Redesigning a nanobody against an AlpA family regulator

The target is an AlpA family phage regulatory protein from Comamonadaceae, possibly just one domain of it. The nanobody's site is a patch of helices and neighbouring loops, with hydrophobic side chains set among many charged ones.

Target sequence: MTKETTAPRALLRIEQVMERIQRGRSWIWAAVQRGEFPAPHRLSPRCTRWDSSAVERWIEQQLEKEST

Starting nanobody: EVQLVESGGGLVQAGGSLRLSCAASGRVGSIKRTGWFRQAPGKERTFVARIYWSDGSTYYADSVKGRFTISRDNAKNTVYLQMNSLKPEDTAIYYCAAIISAYDYYRALYWGQGTQVTVSS

Modelled complex:
Amino acid sequence: MTKETTAPRALLRIEQVMERIQRGRSWIWAAVQRGEFPAPHRLSPRCTRWDSSAVERWIEQQLEKEST
Amino acid sequence: EVQLVESGGGLVQAGGSLRLSCAASGRVGSIKRTGWFRQAPGKERTFVARIYWSDGSTYYADSVKGRFTISRDNAKNTVYLQMNSLKPEDTAIYYCAAIISAYDYYRALYWGQGTQVTVSS
Repeated sequence: MTKETTAPRALLRIEQVMERIQRGRSWIWAAVQRGEFPAPHRLSPRCTRWDSSAVERWIEQQLEKEST
Repeated sequence: EVQLVESGGGLVQAGGSLRLSCAASGRVGSIKRTGWFRQAPGKERTFVARIYWSDGSTYYADSVKGRFTISRDNAKNTVYLQMNSLKPEDTAIYYCAAIISAYDYYRALYWGQGTQVTVSS
């Protein structure tokens, strides 16, 4: 019985992040600067990607209990 | 896909009450949690309240505890925010948000268009 069915983790372009969270490009960058959204990986000066698992963790936290 | 439509916003005097609604349509079976955020002018969108669709458990931001109540009508796929004892500081655009399980096994966050609540002194 083989259960490994999910797509592998992905490095998301900003457009894919925008689609998953329904927020704009400028919002994402502002939130990264404030530490309120996961920072991307910079693969090169013009190649910036988000870890899909980090984005999903952030999504899960948006409607969870606050820690305080 | 899921669509969220807020309603019930408006102008109200301090001390008054409003009830916001968030009607969900589309693939509502994929929804795990629904909640409310608000965004005051010049501020970031901040958490207000949430409700789990599975067991109805709720949670509130400290600033609204005791004044706001989130609830859900399962038959109508609608989540409500009853806002009592409103203060001018509650003035904001109120957004409904939902976390869903998307087709390819990832989570996604959907937002409504927002409804304006204005509390005058």

Numbering runs sequentially along each chain, with no antibody scheme. At the start, the binder's third binding loop, CDR3, lies against target R20 and the helix carrying target E56, I59 and E60. Binder R33, F37, F47, R50 and I99 gather around target L63.

All structures and changes in binding here come from computation, with nothing measured in a lab. Every replacement is in the binder, and each design is built on and compared with the current lead, initially the starting nanobody.

The first design is Y105G/R107L. Binder Y105 has no stable partner, while R107 forms a salt bridge with target E60 and a backbone hydrogen bond to target E56. What does this pair do to binding?

Prediction: It strengthens binding, and the design becomes the current lead. L107 keeps the backbone bond and rests against target E56 and E60, although binder R33 also loses its salt bridge to the latter. Glutamates have nonpolar stems that may suit leucine, and glycine may relax the loop, but their contributions cannot be separated.

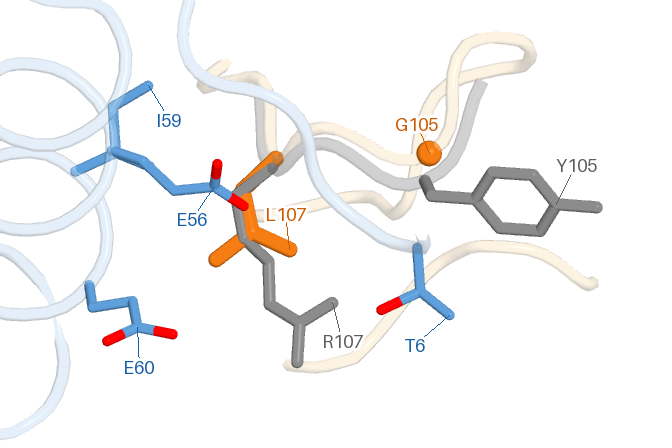
Y105G/R107L, with old side chains in gray, new in orange, and target T6, E56, I59 and E60 in blue. Only one of the repeated predictions is pictured each time, with dashes for its possible hydrogen bonds; the description keeps to bonds found in a majority of the models.

Binder Y52 hydrogen bonds to target E64, and binder A97 grazes target L63. Should Y52R/A97M be considered a gain-of-binding variant?

Prediction: No, it loses a great deal of binding. No reliable bound structure emerges, so contacts cannot explain the loss. Methionine may crowd the space near target L63, though either replacement could be responsible.

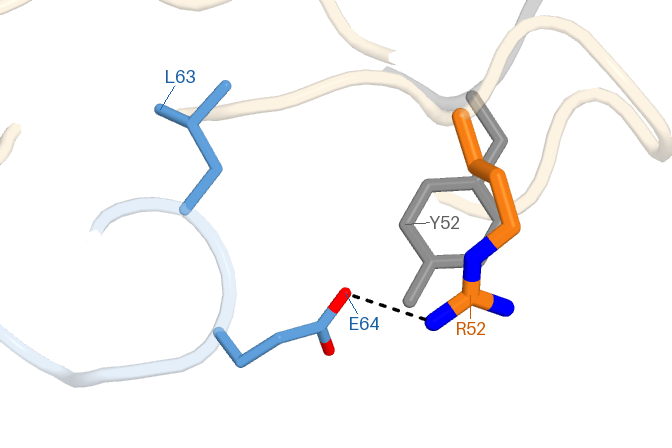
Y52R beside target L63 and E64.

A97G/Y106W changes that same alanine along with binder Y106, which lies against target R20 and E56 and hydrogen bonds to the backbone of target P8. Could this cost the binder some of its grip?

Prediction: Yes, the grip loosens sharply, and the binder's placement becomes uncertain. Tryptophan may be too bulky for the tyrosine's slot, or glycine may destabilize the base of CDR3.

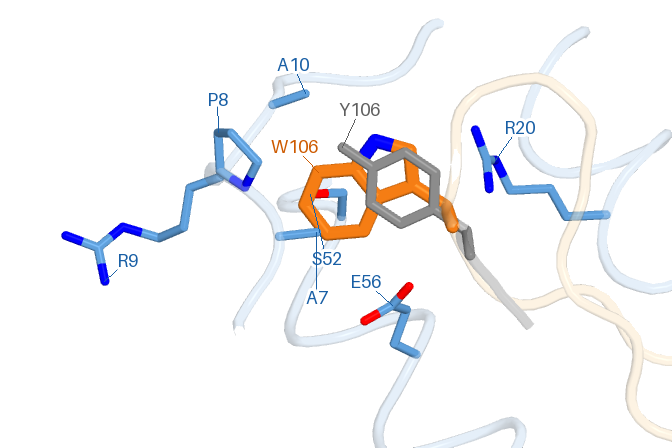
Y106W among target residues including P8, R20 and E56.

G35I/Y106F enlarges binder G35, which just reaches target L63, and removes the hydroxyl from binder Y106 near target P8. Does this variant bind more tightly than the current lead?

Prediction: No, far less tightly. With no dependable structure to inspect, crowding by isoleucine and loss of the tyrosine's hydrogen bond both remain possible causes.

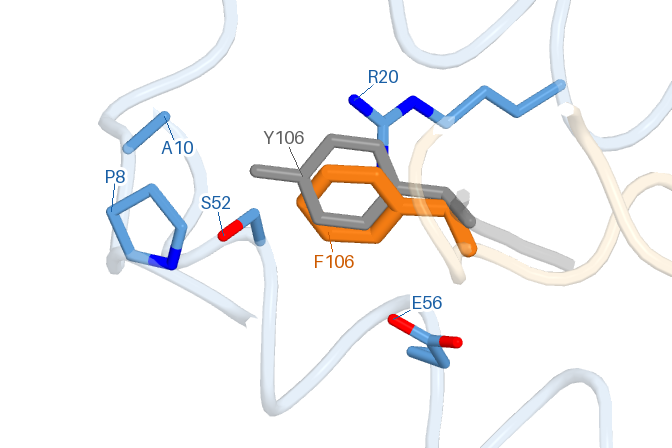
Y106F overlaid on the earlier pose, near target P8, R20 and E56.

Y52R/S101L replaces the tyrosine bonded to target E64 and a CDR3 serine with no lasting target contact. What happens to binding?

Prediction: Nothing notable; binding holds steady, and the current lead stays. R52 finds no stable partner, L101 brushes target E4 and T5, and binder G105 gains a backbone bond with target T6. Gains and losses may cancel. Since Y52R is tolerated here, A97M looks the likelier cause of the earlier drop.

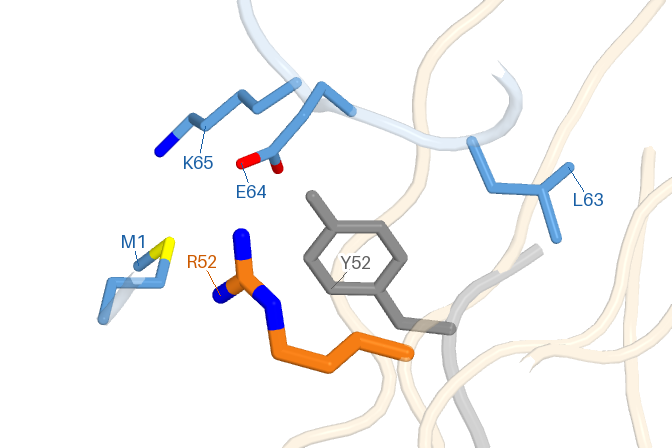
Y52R with target M1, L63, E64 and K65.

Binder R33 and R50 both flank target L63 and hydrogen bond to the target backbone, forming salt bridges with target E64 and E66 respectively. Does R33N/R50H count as a gain-of-binding variant?

Prediction: No, it loses binding heavily, leaving no trustworthy model of the complex. Asparagine and histidine probably lack the reach and positive charge that suit arginine to this acidic stretch.

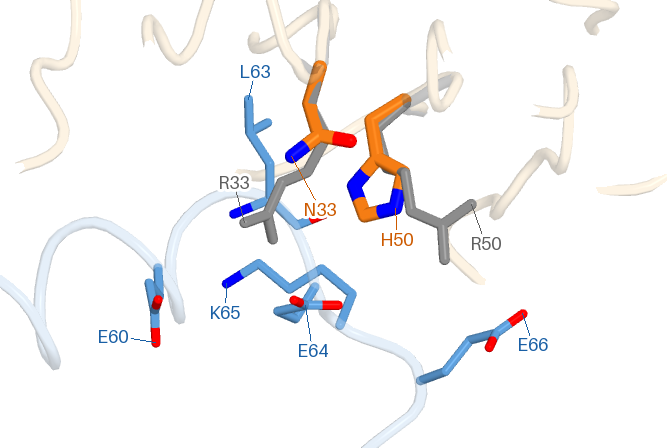
R33N/R50H overlaid on the earlier pose, near target E60, L63, E64 and E66.

Y52R/A108L again replaces the tyrosine bonded to target E64, now together with the alanine resting on target R20. Could the binder lose some grip?

Prediction: No, the grip stays about as before, and neither replacement is kept. L108 still touches target R20 and binder L107 reaches target I59, but R52 sits idle and binder R33 loses its bond to the target backbone. The extra packing may only offset the missing bonds.

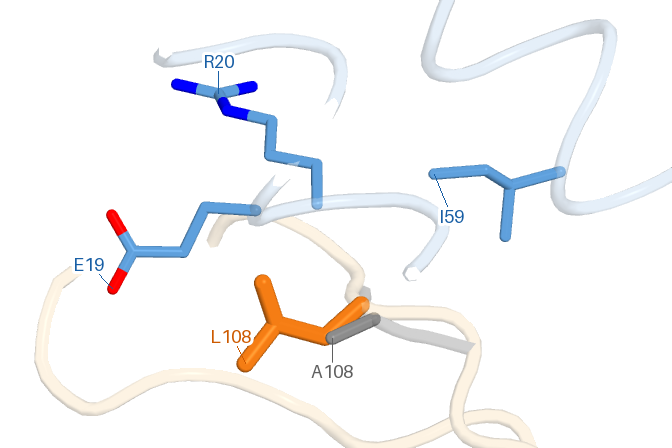
A108L beside target E19, R20 and I59.

D104L/A108K alters two partners of target R20: the aspartate forms a salt bridge with it, and the alanine leans on it. Does this variant bind more tightly than the current lead?

Prediction: Yes, more tightly, and both replacements are carried forward. L104 has no steady contact, while K108 lies along target E19 and forms a salt bridge with it. That pairing plausibly helps outweigh the bridges lost by binder D104 and R33, although neither replacement is tested alone.

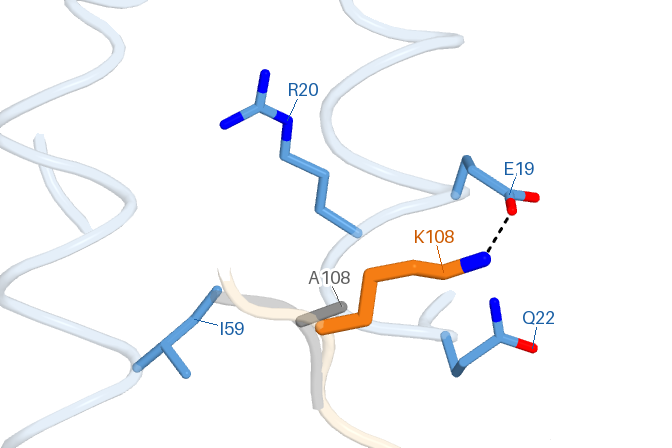
A108K with target E19, R20, Q22 and I59.

Binder R33 now touches target L63 and bonds to its backbone, while binder K108 pairs with target E19. What does R33K/K108G do to binding?

Prediction: It weakens binding greatly. K33 stays against target L63 and gains a salt bridge with target E64, but G108 only skims target R20 and I59. Losing the bridge to target E19, perhaps with added loop flexibility, seems the likelier cause.

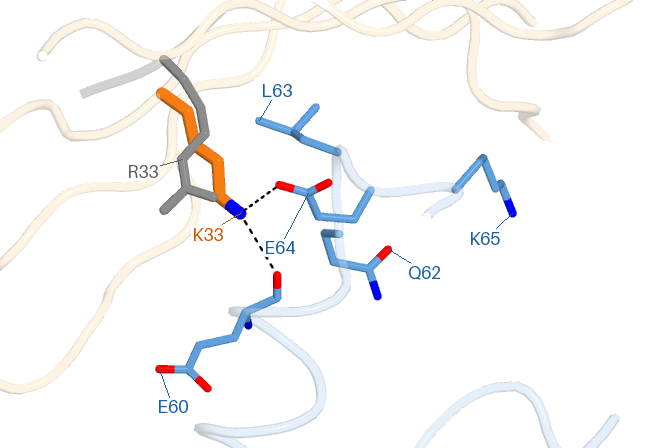
R33K near target E60, L63 and E64.

R33K/K108A changes the same partners of target L63 and E19, this time returning position 108 to alanine. Should it be considered a gain-of-binding variant?

Prediction: No, it loses binding, though less severely. K33 keeps contact with target L63, and A108 does not reach target E19. These two designs differ only at 108, so alanine is predicted to serve better than glycine, perhaps by keeping the loop stiffer.

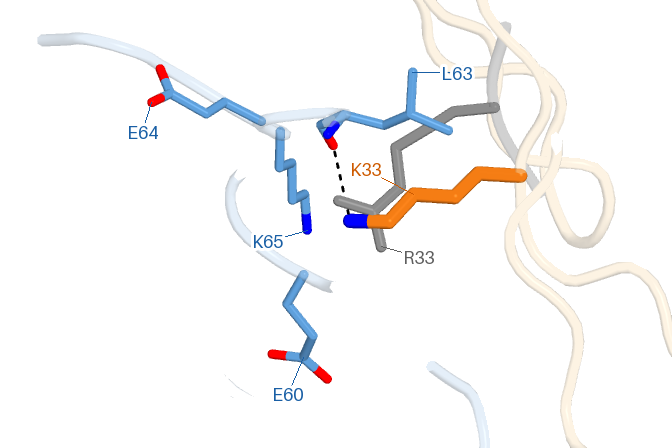
R33K with target E60, L63, E64 and K65.

Binder R50 rests on target L63 and bonds to the backbone of target K65 and E66, while binder Y110 lies against target Q22. Could R50L/Y110K cost some grip?

Prediction: Yes, the grip loosens drastically, and no clear binding arrangement remains. Leucine's side chain cannot make arginine's hydrogen bonds, which may matter, but so may losing the aromatic ring at 110.

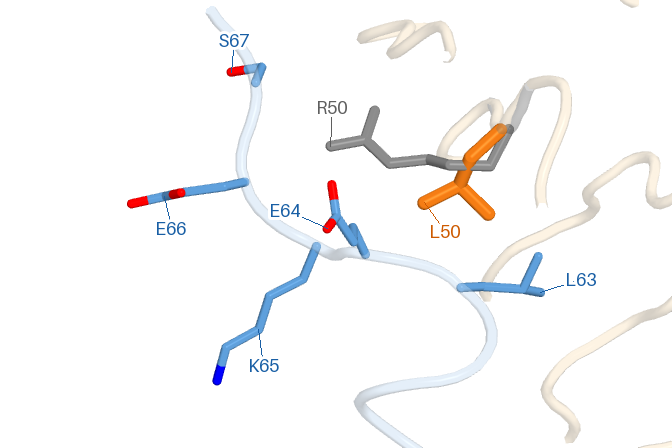
R50L overlaid on the earlier pose, beside target L63 through S67.

Binder S57 lightly touches target S67. Binder L109 nestles against target W58 and Q62 and shares a backbone hydrogen bond with target R20. Does S57F/L109I bind more tightly than the current lead?

Prediction: No, much less tightly, and the modelled complex is too uncertain to show why. Isoleucine branches closer to the backbone and might disturb the fit, or the phenylalanine might be too large.

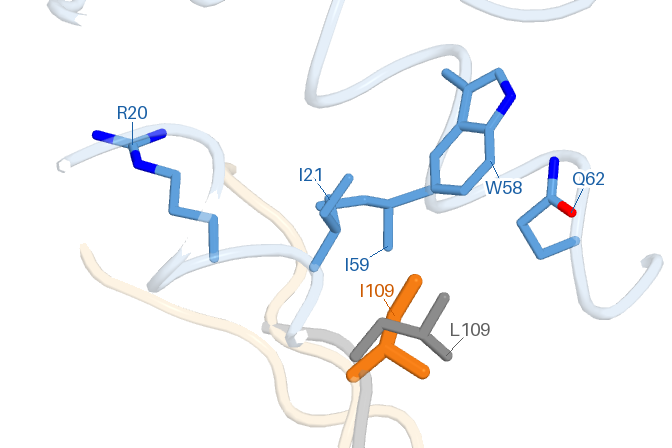
L109I overlaid on the earlier pose, near target R20, W58 and Q62.

Y59A/A97V changes two marginal contacts, the tyrosine's with target E66 and T68 and the alanine's with target L63. What does it do to binding?

Prediction: Nothing notable, so the current lead is unchanged. V97 settles against target L63 while A59 falls out of contact, and nearby bonds rearrange. Position 97 apparently has room for a modest enlargement, at least in this combination.

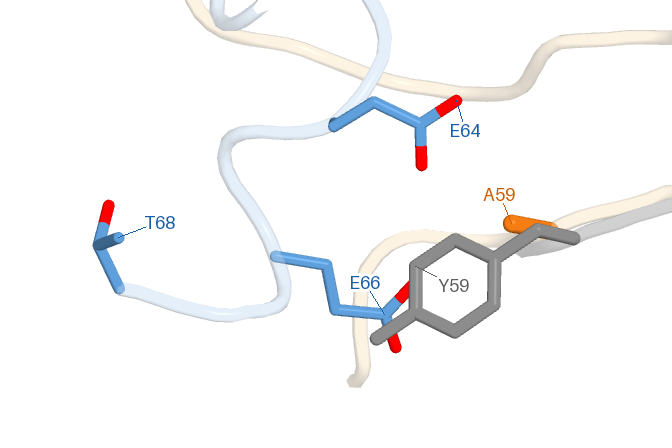
Y59A with target E64, E66 and T68.

Binder L107 covers target E56, I59 and E60, and binder L109 meets target W58 and Q62. Both also make backbone hydrogen bonds. Is L107V/L109M a gain-of-binding variant?

Prediction: No, binding falls steeply, and the binder cannot be placed with confidence. Both new side chains are hydrophobic, which suggests that shape matters at one or both positions.

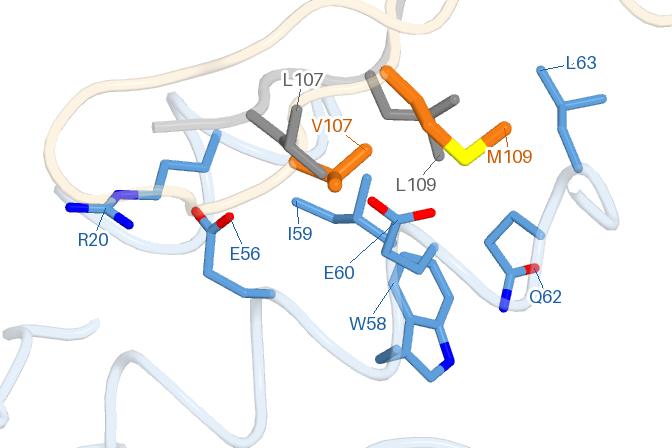
L107V/L109M overlaid on the earlier pose, near target R20, E56, W58 and I59.

S101L now appears alone, replacing a serine that still has no regular partner on the target. Could it cost the binder some of its grip?

Prediction: No, the grip tightens, and this design becomes the current lead. L101 sits against target T5, binder G105 forms backbone bonds with target T6 and A7, and binder W111 gains contact with target Q22. Here a single replacement earns the credit, probably by holding the target's N-terminal segment alongside CDR3. Earlier, Y52R or the different loop sequence may have masked the benefit.

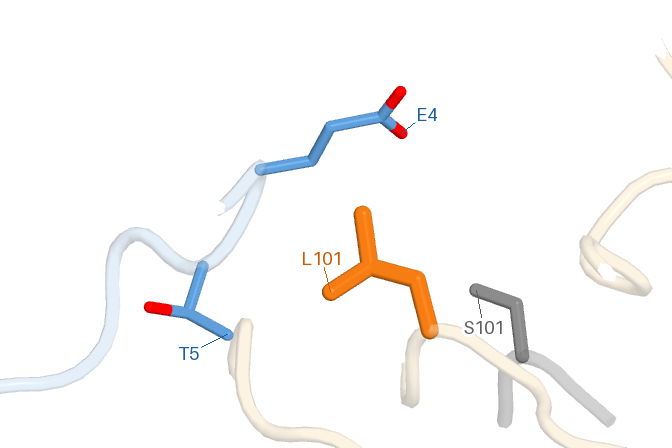
S101L beside target E4 and T5.

In the current lead, binder Y59 lies against target K65 and E66, and binder T34 grazes target L63. Does T34L/Y59E bind more tightly?

Prediction: No, far less tightly, with no convincing bound structure. Glutamate may be repelled by target E64 and E66, or leucine may disturb the nanobody's fold around position 34.

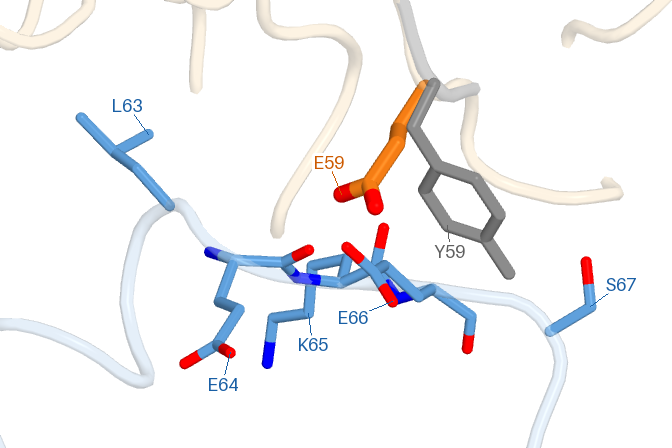
Y59E overlaid on the earlier pose, beside target L63 through S67.

Binder R50 touches target L63 and bonds to its backbone, while binder Y106 contacts target A7 and R20. What does R50I/Y106W do to binding?

Prediction: It weakens binding severely, and the new contacts cannot be read reliably. Every design altering either position fares similarly, hinting that arginine and tyrosine fit closely here, though neither is ever replaced alone.

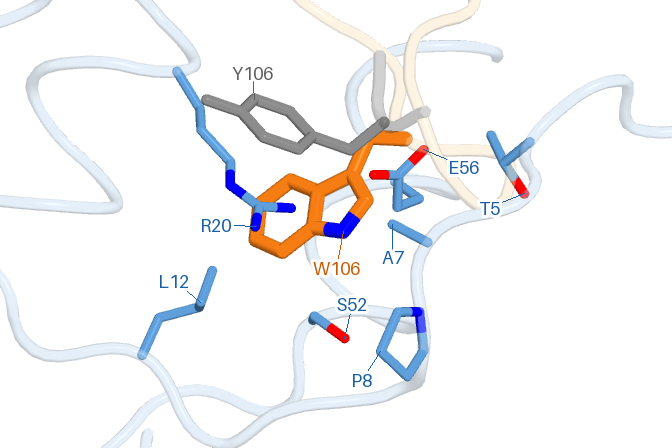
Y106W overlaid on the earlier pose, near target A7, R20 and E56.

Y59S/L107A shrinks the tyrosine lying on target K65 and E66 and the leucine spanning target T5, E56, I59 and E60. Should it be considered a gain-of-binding variant?

Prediction: No, it loses much of its binding. S59 hardly reaches target E66, and A107 keeps only its backbone bond to target E56. Binder L101 and G105 also lose their contacts with the target's N-terminal segment, suggesting that L107 helps support that arrangement.

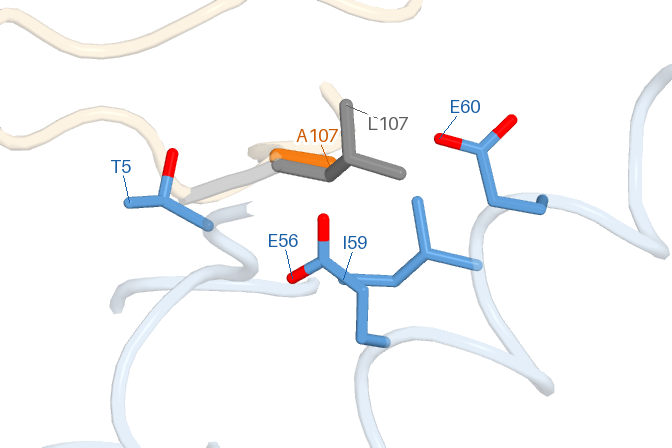
L107A with target T5, E56, I59 and E60.

The best design overall carries S101L/D104L/Y105G/R107L/A108K, all in CDR3. It is predicted to bind far better than the starting nanobody, with moderate confidence in the modelled interface.

Final nanobody: EVQLVESGGGLVQAGGSLRLSCAASGRVGSIKRTGWFRQAPGKERTFVARIYWSDGSTYYADSVKGRFTISRDNAKNTVYLQMNSLKPEDTAIYYCAAIILAYLGYLKLYWGQGTQVTVSS

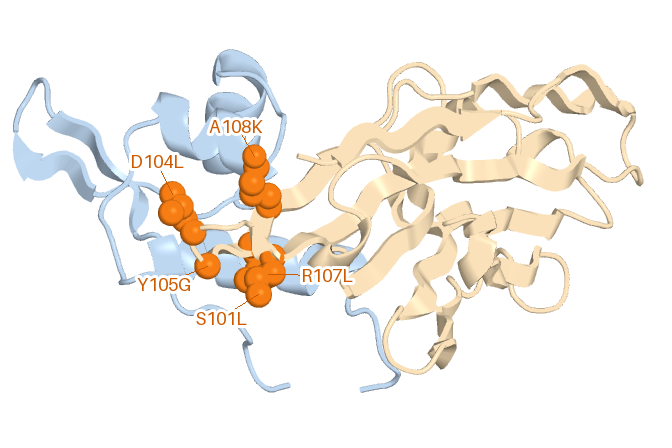
The final complex, with the target in pale blue, the binder in pale orange, and side chains that differ from the start as orange spheres.

Against this target, the predictions favor a CDR3 that combines backbone hydrogen bonds with well-shaped hydrophobic side chains. Binder L107 and L109 cover the helix from target E56 to Q62, while binder L101 and G105 engage target T5 through A7. A tyrosine at binder position 106 suits target R20, and a lysine at 108 supplies a positive partner for target E19. Only the benefit of L101 is shown in isolation.

Around target L63, the predictions favor keeping the binder's long, positive R33 and R50, alongside the hydrophobic F37, F47 and I99, which are never varied. Binder Y52 and Y59 appear more negotiable, depending on the replacement and its context. With the caution that paired replacements share the blame, the things to avoid in the binder are bulk at 34 and 35, methionine or glycine at 97, negative charge at 59, shorter side chains at 33, 50, 107 and 108, and even conservative swaps at 106 and 109.